Sequence variants of a minibinder against a 2-hydroxyacid dehydrogenase domain protein

Target, a D-isomer specific 2-hydroxyacid dehydrogenase catalytic domain-containing protein: MAFANLLKALISDSLDSCCRKILQDGGLQVVEKQNLSKEELIAELQDCEGLIVRSATKVTADVINAAEKLQVVGRAGTGVDNVDLEAATRKGILVMNTPNGNSLSAAELTCGMIMCLARQIPQVTASMKDETSFKKL

Starting binder, 64 residues: VIHLRFPFRDKNGDWAALDADIDFDERTVTFEIAGSDAPPVTYEADSFLDALEIVEAYWERLRQ

The predicted pose of the binder on its target:
């Protein structure tokens, strides 16, 4: 299981509306806000399990440590230099970014990946619990 | 290439990270433990869904 009980996500940078639609279609409540201060970002994240950013939002260790419910950070586009990866790992938070392309493609893929992992495709993980069952090759 | 970093607890109980790269052009999934000198492990994937199944299974195996 990649995630459990994703209920709410914050989109904190300007992204195409398809990101909101993908997450909402997956059953999440979506909040979209831009230009948040660090304190405002922390406040918004108090009840969020997901955070979607591009390059403008700084996801520092302070933010990560204060975001008690955060389980996943998705960064639309190449690179994750605005996300403190070590802090995320210490908090058990998955971080992903998607390939370079136009911003629509990257954002759409990021949100799609989050929803695929959140839906927990049943039975696949159980059948591949050990290396020998990996593809049953 | 999609880059994912998955947190997991190693056998000592310490937080570690699994890096997974899904390469659509090469049709591969490559795994590496962050900060490890061990060589990457690469699997072929027939489709994007197959790649996701590989990634989820690999990460699930590492979690306790």
């Amino acid at each position: 299981m990649a995630f459990a009980n994703l209920l709410k996500a914050l989109i904190s940078d300007s992204l195409d509306s398809c990101c909101r639609k993908i997450l909402q279609d997956g059953g999440l409540q979506v909040v979209e806000k831009q230009n948040l201060s660090k304190e405002e970002l922390i406040a918004e994240l108090q009840d969020c399990e997901g955070l979607i950013v591009r390059s403008a939002t700084k996801v520092t260790a302070d933010v990560i440590n204060a975001a008690e419910k955060l389980q996943v950070v998705g960064r639309a586009g190449t690179g994750v230099d605005n996300v403190d990866l070590e802090a995320a790992t210490r908090k058990g938070i998955l971080v992903m970014n998607t390939p370079n392309g136009n911003s629509l493609s990257a954002a759409e893929l990021t949100c799609g990946m989050i929803m695929c992992l959140a839906r927990q495709i049943p039975q696949v993980t159980a059948s591949m619990k050990d290396e020998t069952s990996f593809k049953k090759l | 290439v999609i880059h994912l970093r998955f947190p997991f607890r190693d056998k000592n109980g310490d937080w570690a990270a699994l890096d997974a790269d899904i390469d659509f052009d090469e049709r591969t999934v490559t795994f590496e433990i962050a900060g490890s000198d061990a060589p990457p492990v690469t699997y072929e994937a027939d489709s994007f869904l197959d790649a996701l199944e590989i990634v989820e299974a690999y990460w699930e195996r590492l979690r306790q």

The binder's first strand pairs with a target strand through backbone hydrogen bonds to Val95 and Asn97. Around this pairing, the target offers a nonpolar surface that includes Leu94, Met96 and the helical residues Leu109 and Met113. All structures and binding effects described here are computational predictions, not measurements. Each variant is compared with the baseline, the best design up to that point, and mutations always refer to the binder.

Variant 1 combines L4Q, R5L and R63F. In the binder's first strand, Leu4 packs against target Met96 and Met113, while Arg5 touches target Leu85 and pairs with Val95. Binder Arg63 hydrogen-bonds to the target's Met1 backbone. Predicted binding strength is far lower than for the baseline, and no reliable pose emerges. A polar glutamine facing two methionines is a plausible cause, although the three effects cannot be separated.

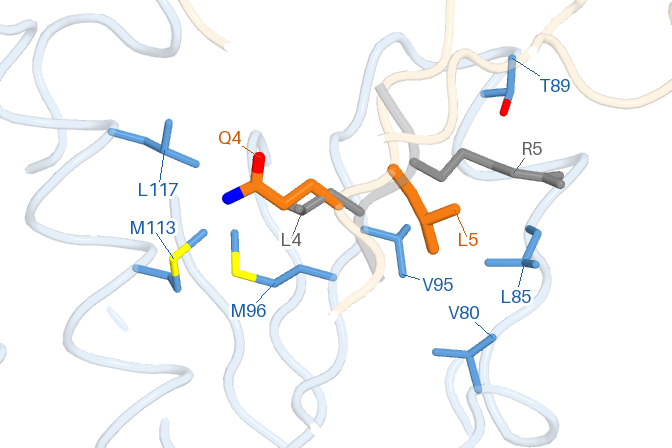
R5L and L4Q, overlaid on the earlier pose near target Leu85, Met96 and Met113, with old side chains gray, new ones orange and target residues blue. Each close-up shows one of several predicted models, with close polar atoms joined by dashes; the description keeps to bonds found in a majority of the models.

Variant 2 combines F6L, Y43F and E44D. Binder Phe6 rests on target Leu94. In the binder's fourth strand, Tyr43 hydrogen-bonds to target Glu131 and touches Phe134, while binder Glu44 grazes target Lys135. The variant is predicted to bind the target far worse. Its placement is uncertain. Losing the tyrosine hydroxyl may contribute, but no mutation is tested alone.

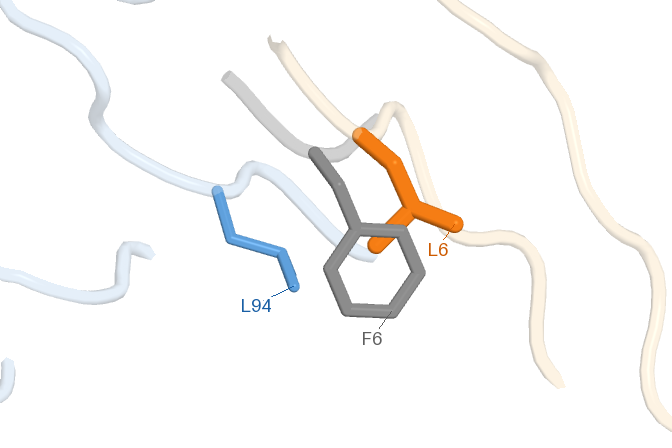
F6L beside target Leu94.

Variant 3 carries V1S, at the binder's N-terminus, where valine only brushes target Thr98 and Pro99. Its computed affinity for the target increases, and V1S joins the baseline. The serine hydrogen-bonds to target Asn100, and binder His3 gains contact with target Pro99. A small polar residue appears to suit this edge of the site.

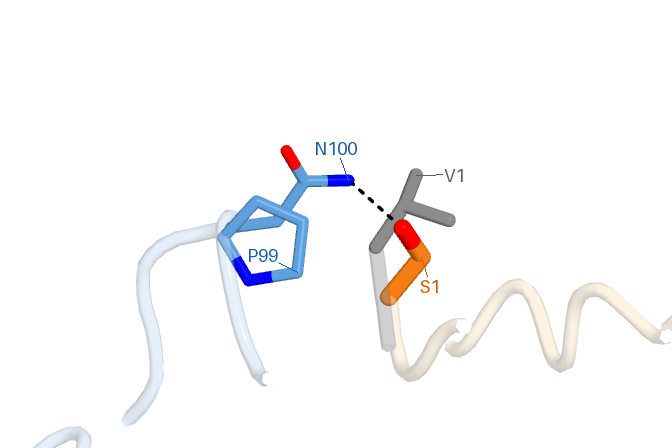
V1S near target Pro99 and Asn100.

Variant 4 carries I2P, replacing a loop isoleucine that contacts target Thr98, Leu109 and Met113. For this variant, the predicted affinity improves, and I2P is kept. Proline retains only the Met113 contact, but the pose shifts and binder Glu56 gains hydrogen bonds to the backbone of target Met1 and Ala2. Some contacts with target Pro99, Phe134 and Leu137 are lost. Proline may help by stiffening the approach to the first strand.

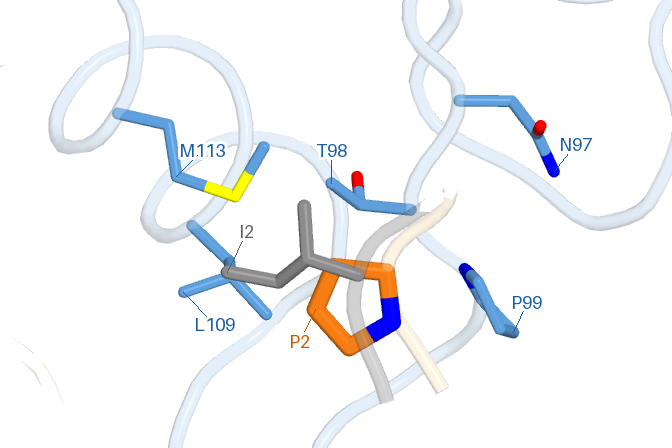
I2P near target Thr98, Leu109 and Met113.

Variant 5 carries F24P, in a binder loop where phenylalanine lies against target Leu109. Modelled binding strength seems level with the baseline, which stays unchanged. The proline makes no persistent target contact, suggesting that the aromatic packing is dispensable in this setting.

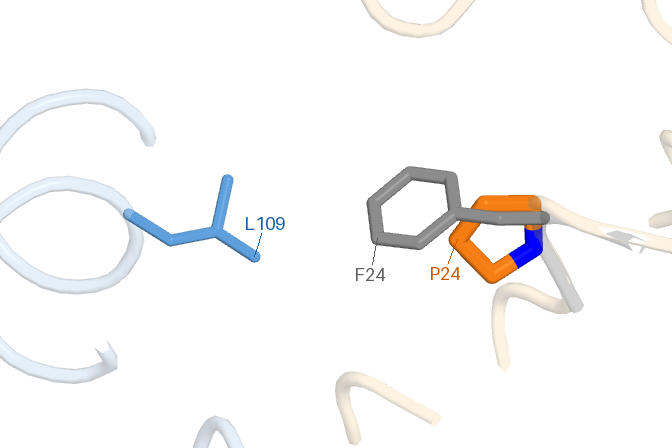
F24P beside target Leu109.

Variant 6 combines P2I, L4K and A17G. Binder Pro2 touches target Met113, binder Leu4 touches target Met96 and Met113, and Ala17, in the binder's second strand, skims target Thr89. The variant is expected to bind the target far worse, and it yields no dependable complex. Burying a lysine charge among methionines is probably costly, though undoing the proline and putting glycine in a strand could add to the loss.

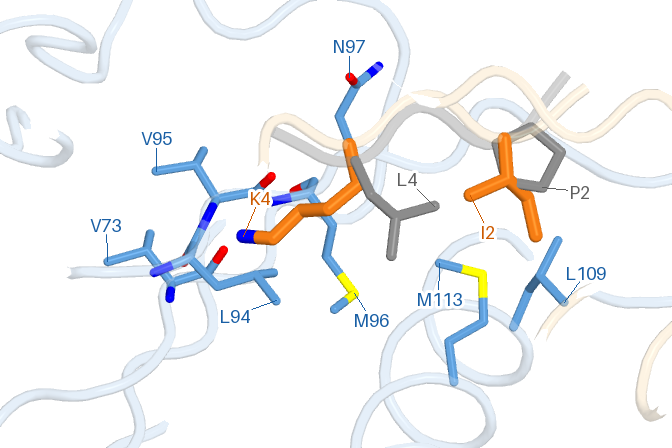
P2I and L4K, overlaid on the earlier pose near target Met96, Leu109 and Met113.

Variant 7 carries P7A, replacing a first-strand proline nestled against target Thr89, Gly92, Ile93 and Leu94. Its predicted affinity for the target decreases. Alanine keeps the first two contacts but loses Ile93 and Leu94, while binder Leu52 picks up target Leu117. The proline ring likely fills this spot more completely than a methyl group can.

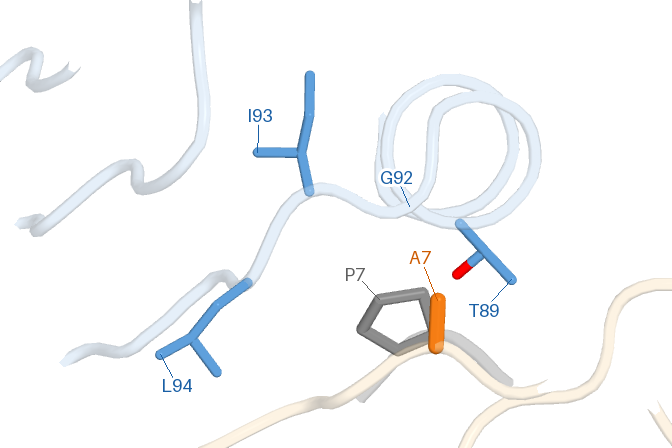
P7A among target Thr89, Gly92, Ile93 and Leu94.

Variant 8 carries F48L, in the binder's helix, where phenylalanine contacts target Leu109 and Met113. For this variant, the computed affinity holds steady, and the mutation is not adopted at this step. Leucine contacts target Met128 instead, and binder Leu52 reaches target Leu117. One set of nonpolar contacts apparently substitutes for another.

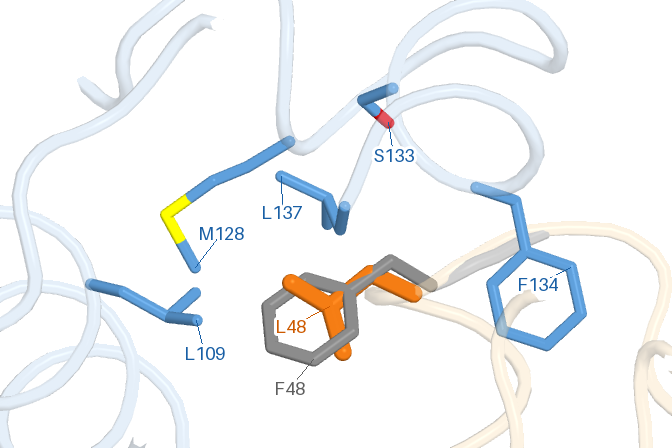
F48L near target Leu109, Met128 and Phe134, with the old binder overlaid on the new pose.

Variant 9 carries F6I, at the first-strand position resting on target Leu94. Predicted binding strength is higher than for the baseline, and F6I is carried forward. Isoleucine touches the same leucine, while binder Arg5 and Glu56 lose their packing with target Leu85 and Met1, respectively. The contacts do not explain the gain, which may reflect the preference of β-branched residues for strands.

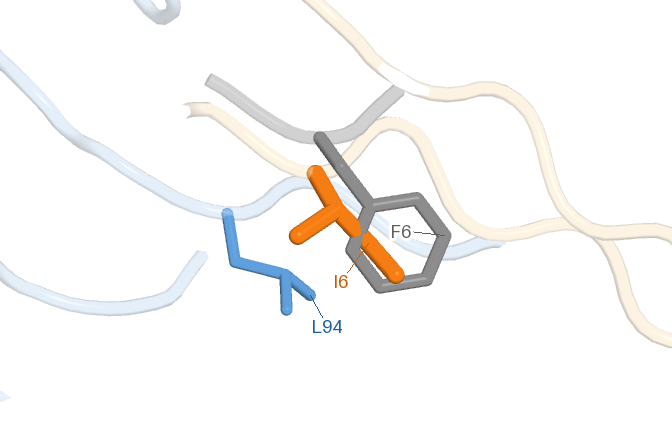
F6I beside target Leu94.

Variant 10 combines F24P, R27Q and F48L. In the current baseline, binder Phe24 touches target Leu109 and Leu137, and binder Phe48 touches target Leu109, Met113 and Phe134. Arg27, in the binder's third strand, has no lasting contact. The variant is predicted to bind the target better, and all three mutations are kept. Binder Pro24 and Gln27 both meet target Phe134, while binder Leu48 packs against target Met113 and Thr132 and forms a backbone hydrogen bond with the latter. F24P and F48L are each neutral on an earlier baseline, so the gain could come from R27Q or from the combination.

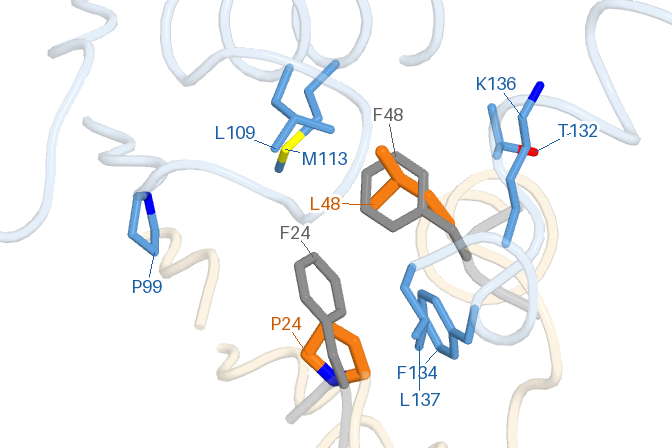
F48L and F24P near target Met113, Thr132 and Phe134.

Variant 11 carries S1W, replacing a terminal serine that now only grazes target Asn97 and Pro99. Its modelled affinity for the target decreases sharply. Tryptophan makes the same marginal contacts, which leaves the size of the loss unexplained. The large ring may simply find nowhere to bury itself.

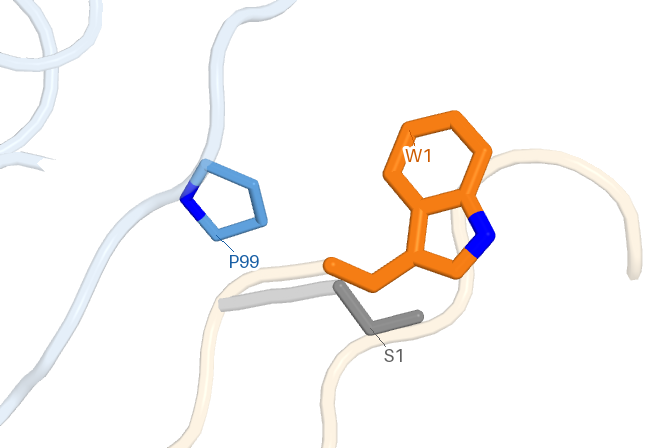
S1W beside target Pro99.

Variant 12 carries H3L, at a first-strand residue whose backbone pairs with target Asn97. For this variant, the predicted affinity declines. The pairing survives and binder Arg5 regains target Leu85, but binder Leu48 loses its packing against target Thr132. Leucine may suit the polar neighborhood of the asparagine less well than histidine does.

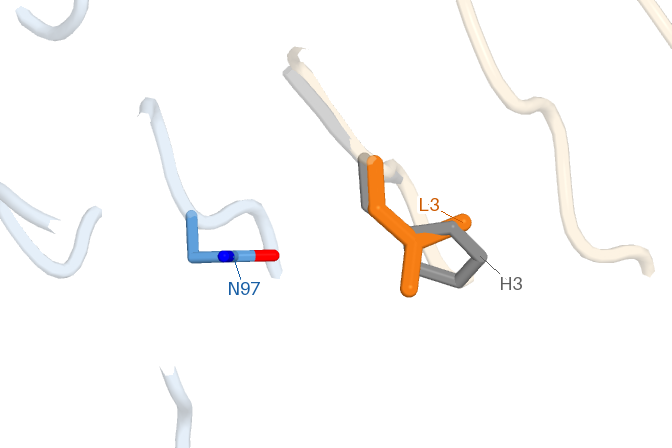
H3L beside target Asn97.

Variant 13 carries L48T, replacing the helix leucine that touches target Met113 and Thr132 and bonds to the Thr132 backbone. Computed binding strength seems level with the baseline, so leucine stays. Threonine keeps only Met113, and the pose shifts. Binder residues 22, 24 and 27 leave target Phe134, while binder residues 41 to 43 engage target Phe134, Lys136 and Leu137, possibly in compensation.

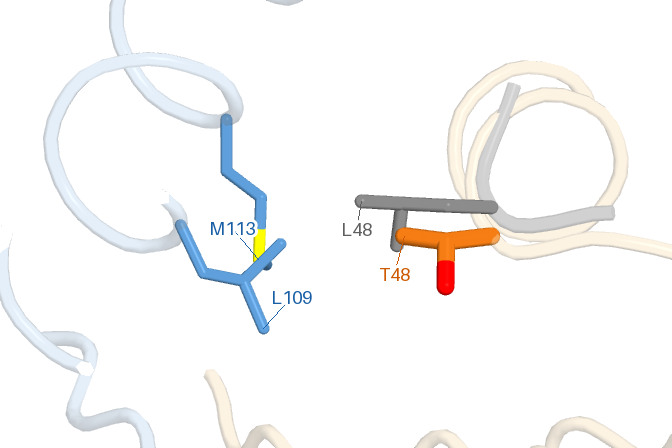
L48T near target Leu109 and Met113, with the old binder overlaid on the new pose.

Variant 14 carries D46E, at a loop position in faint contact with target Phe134. It is predicted to bind the target about as well, and is not retained. Glutamate is just as peripheral, which may explain the tolerance. The salt bridge from binder Glu56 to target Arg119 disappears without evident cost.

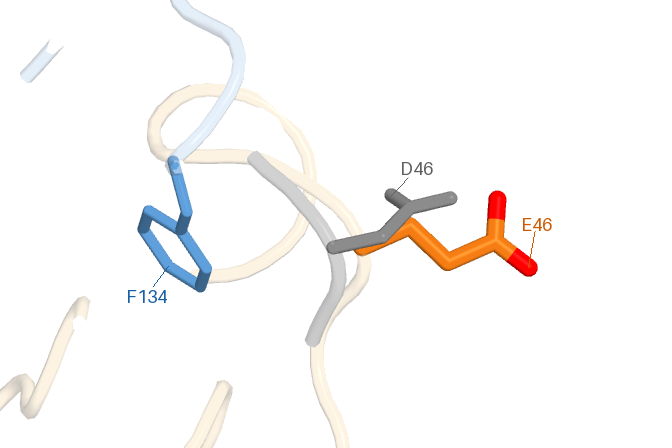
D46E beside target Phe134.

Variant 15 combines P7Y, P24Y and L48V. Binder Pro7 sits against target Gly92, Ile93 and Leu94, binder Pro24 against target Phe134, and binder Leu48 against target Met113 and Thr132. The variant's expected affinity for the target decreases greatly. It docks differently, with binder Tyr7 bonding to target Val95 and Asn97, binder Tyr24 bonding to target Glu108, and the valine lacking a stable partner. Tyrosine may be too large for the niche at position 7, although its effect is not isolated.

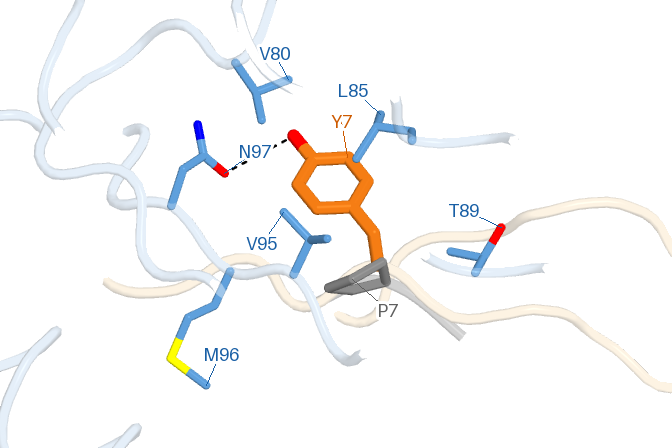
P7Y near target Leu85, Val95 and Asn97, with the old binder overlaid on the new pose.

Variant 16 combines S1N, R5P and L48F. Binder Ser1 brushes target Asn97 and Pro99, binder Arg5 pairs with target Val95, and binder Leu48 contacts target Met113 and Thr132. Predicted binding strength is far lower than for the baseline, with no well-defined pose. Proline lacks the backbone NH used in strand pairing, making R5P the likeliest of three possible causes.

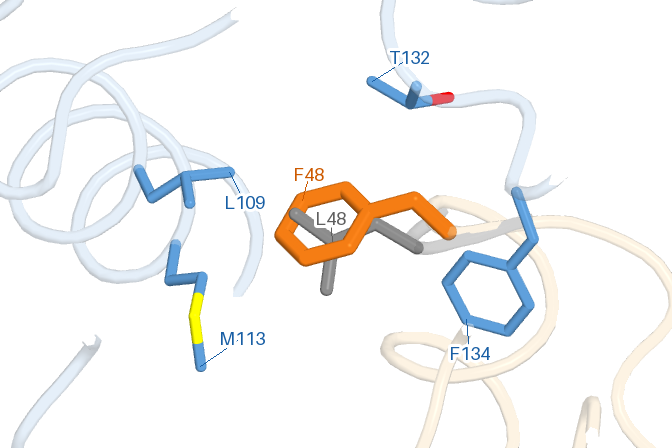
L48F, overlaid on the earlier pose near target Met113, Thr132 and Phe134.

Variant 17 combines L4I, S47V and L49A. Binder Leu4 packs against target Leu94, Met96 and Met113. The binder's loop residue Ser47 skims target residues 132 to 134, and its helix residue Leu49 touches target Cys116. The variant is modelled to bind the target far worse and cannot be placed reliably. Altered branching at position 4 and a shorter side chain at 49 could both spoil the packing, and S47V may also contribute.

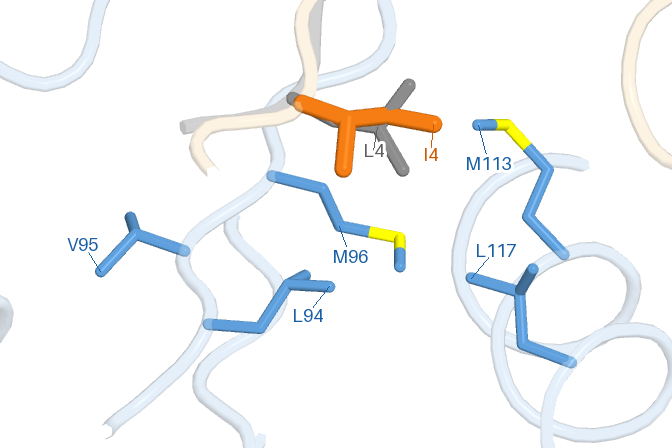
L4I, overlaid on the earlier pose near target Leu94, Met96 and Met113.

Variant 18 combines H3N, L4M and E56V. Binder His3 pairs with target Asn97, binder Leu4 contacts target Leu94, Met96 and Met113, and Glu56 in the binder's helix forms a salt bridge with target Arg119. For this variant, the predicted affinity declines. Asparagine preserves the pairing and adds packing with target Asn97 and Pro99, but methionine reaches only target Met96. The salt bridge is gone, and binder Pro2 loses target Met113. Poorer coverage of that methionine is a plausible, untested explanation.

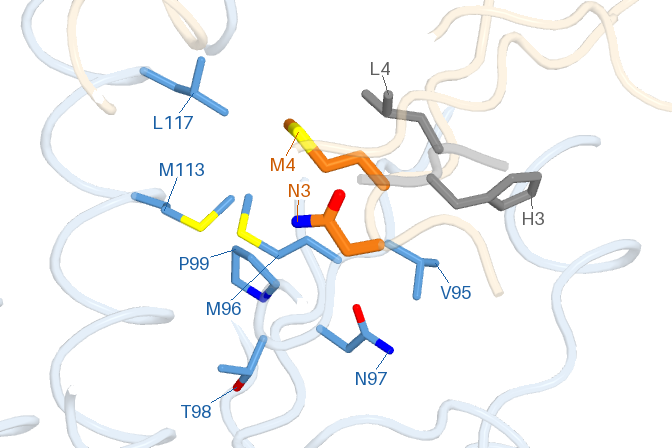
L4M and H3N near target Met96, Asn97, Pro99 and Met113.

The best design overall is variant 10, which carries V1S, I2P, F6I, F24P, R27Q and F48L and is predicted to bind far better than the starting binder.

Final sequence: SPHLRIPFRDKNGDWAALDADIDPDEQTVTFEIAGSDAPPVTYEADSLLDALEIVEAYWERLRQ

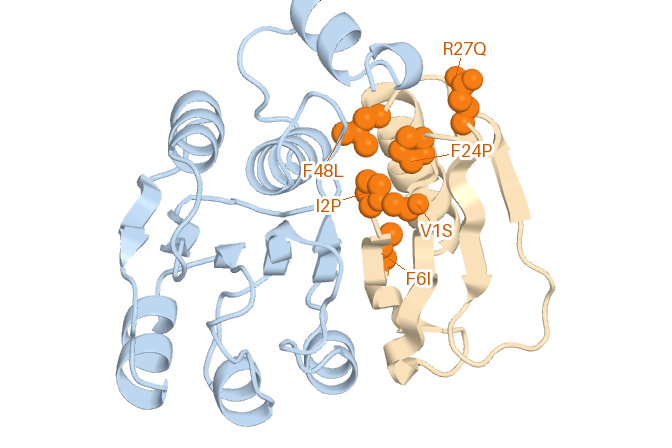
The final complex, with the target pale blue, the binder pale orange and side chains that differ from the start as orange spheres.

The predictions favor a binder whose positions 3 and 5 pair through the backbone with target Asn97 and Val95, flanked by closely fitting nonpolar side chains. These are leucine at 4 against target Leu94, Met96 and Met113, isoleucine at 6 on target Leu94, and proline at 7 against target residues 92 to 94. Every variant that replaces binder Leu4 fares worse, though each also carries other mutations. Single mutations support a small polar serine at 1, a rigid proline at 2, and histidine over leucine at 3.

Beyond the strand, binder leucines 48, 49 and 52 cover target Met113, Cys116 and Leu117, and binder Trp15, never varied, lies against target Thr89, Arg90 and Gly92. Binder Ile22, Pro24 and Gln27 gather around target Phe134. Positions 24 and 48 appear comparatively tolerant, as does the peripheral position 46. The predictions disfavor a bulky residue at 1 and alanine at 7. On the weaker evidence of combined mutations, they also argue against polar or charged residues at 4, proline at 5 and a large aromatic ring at 7.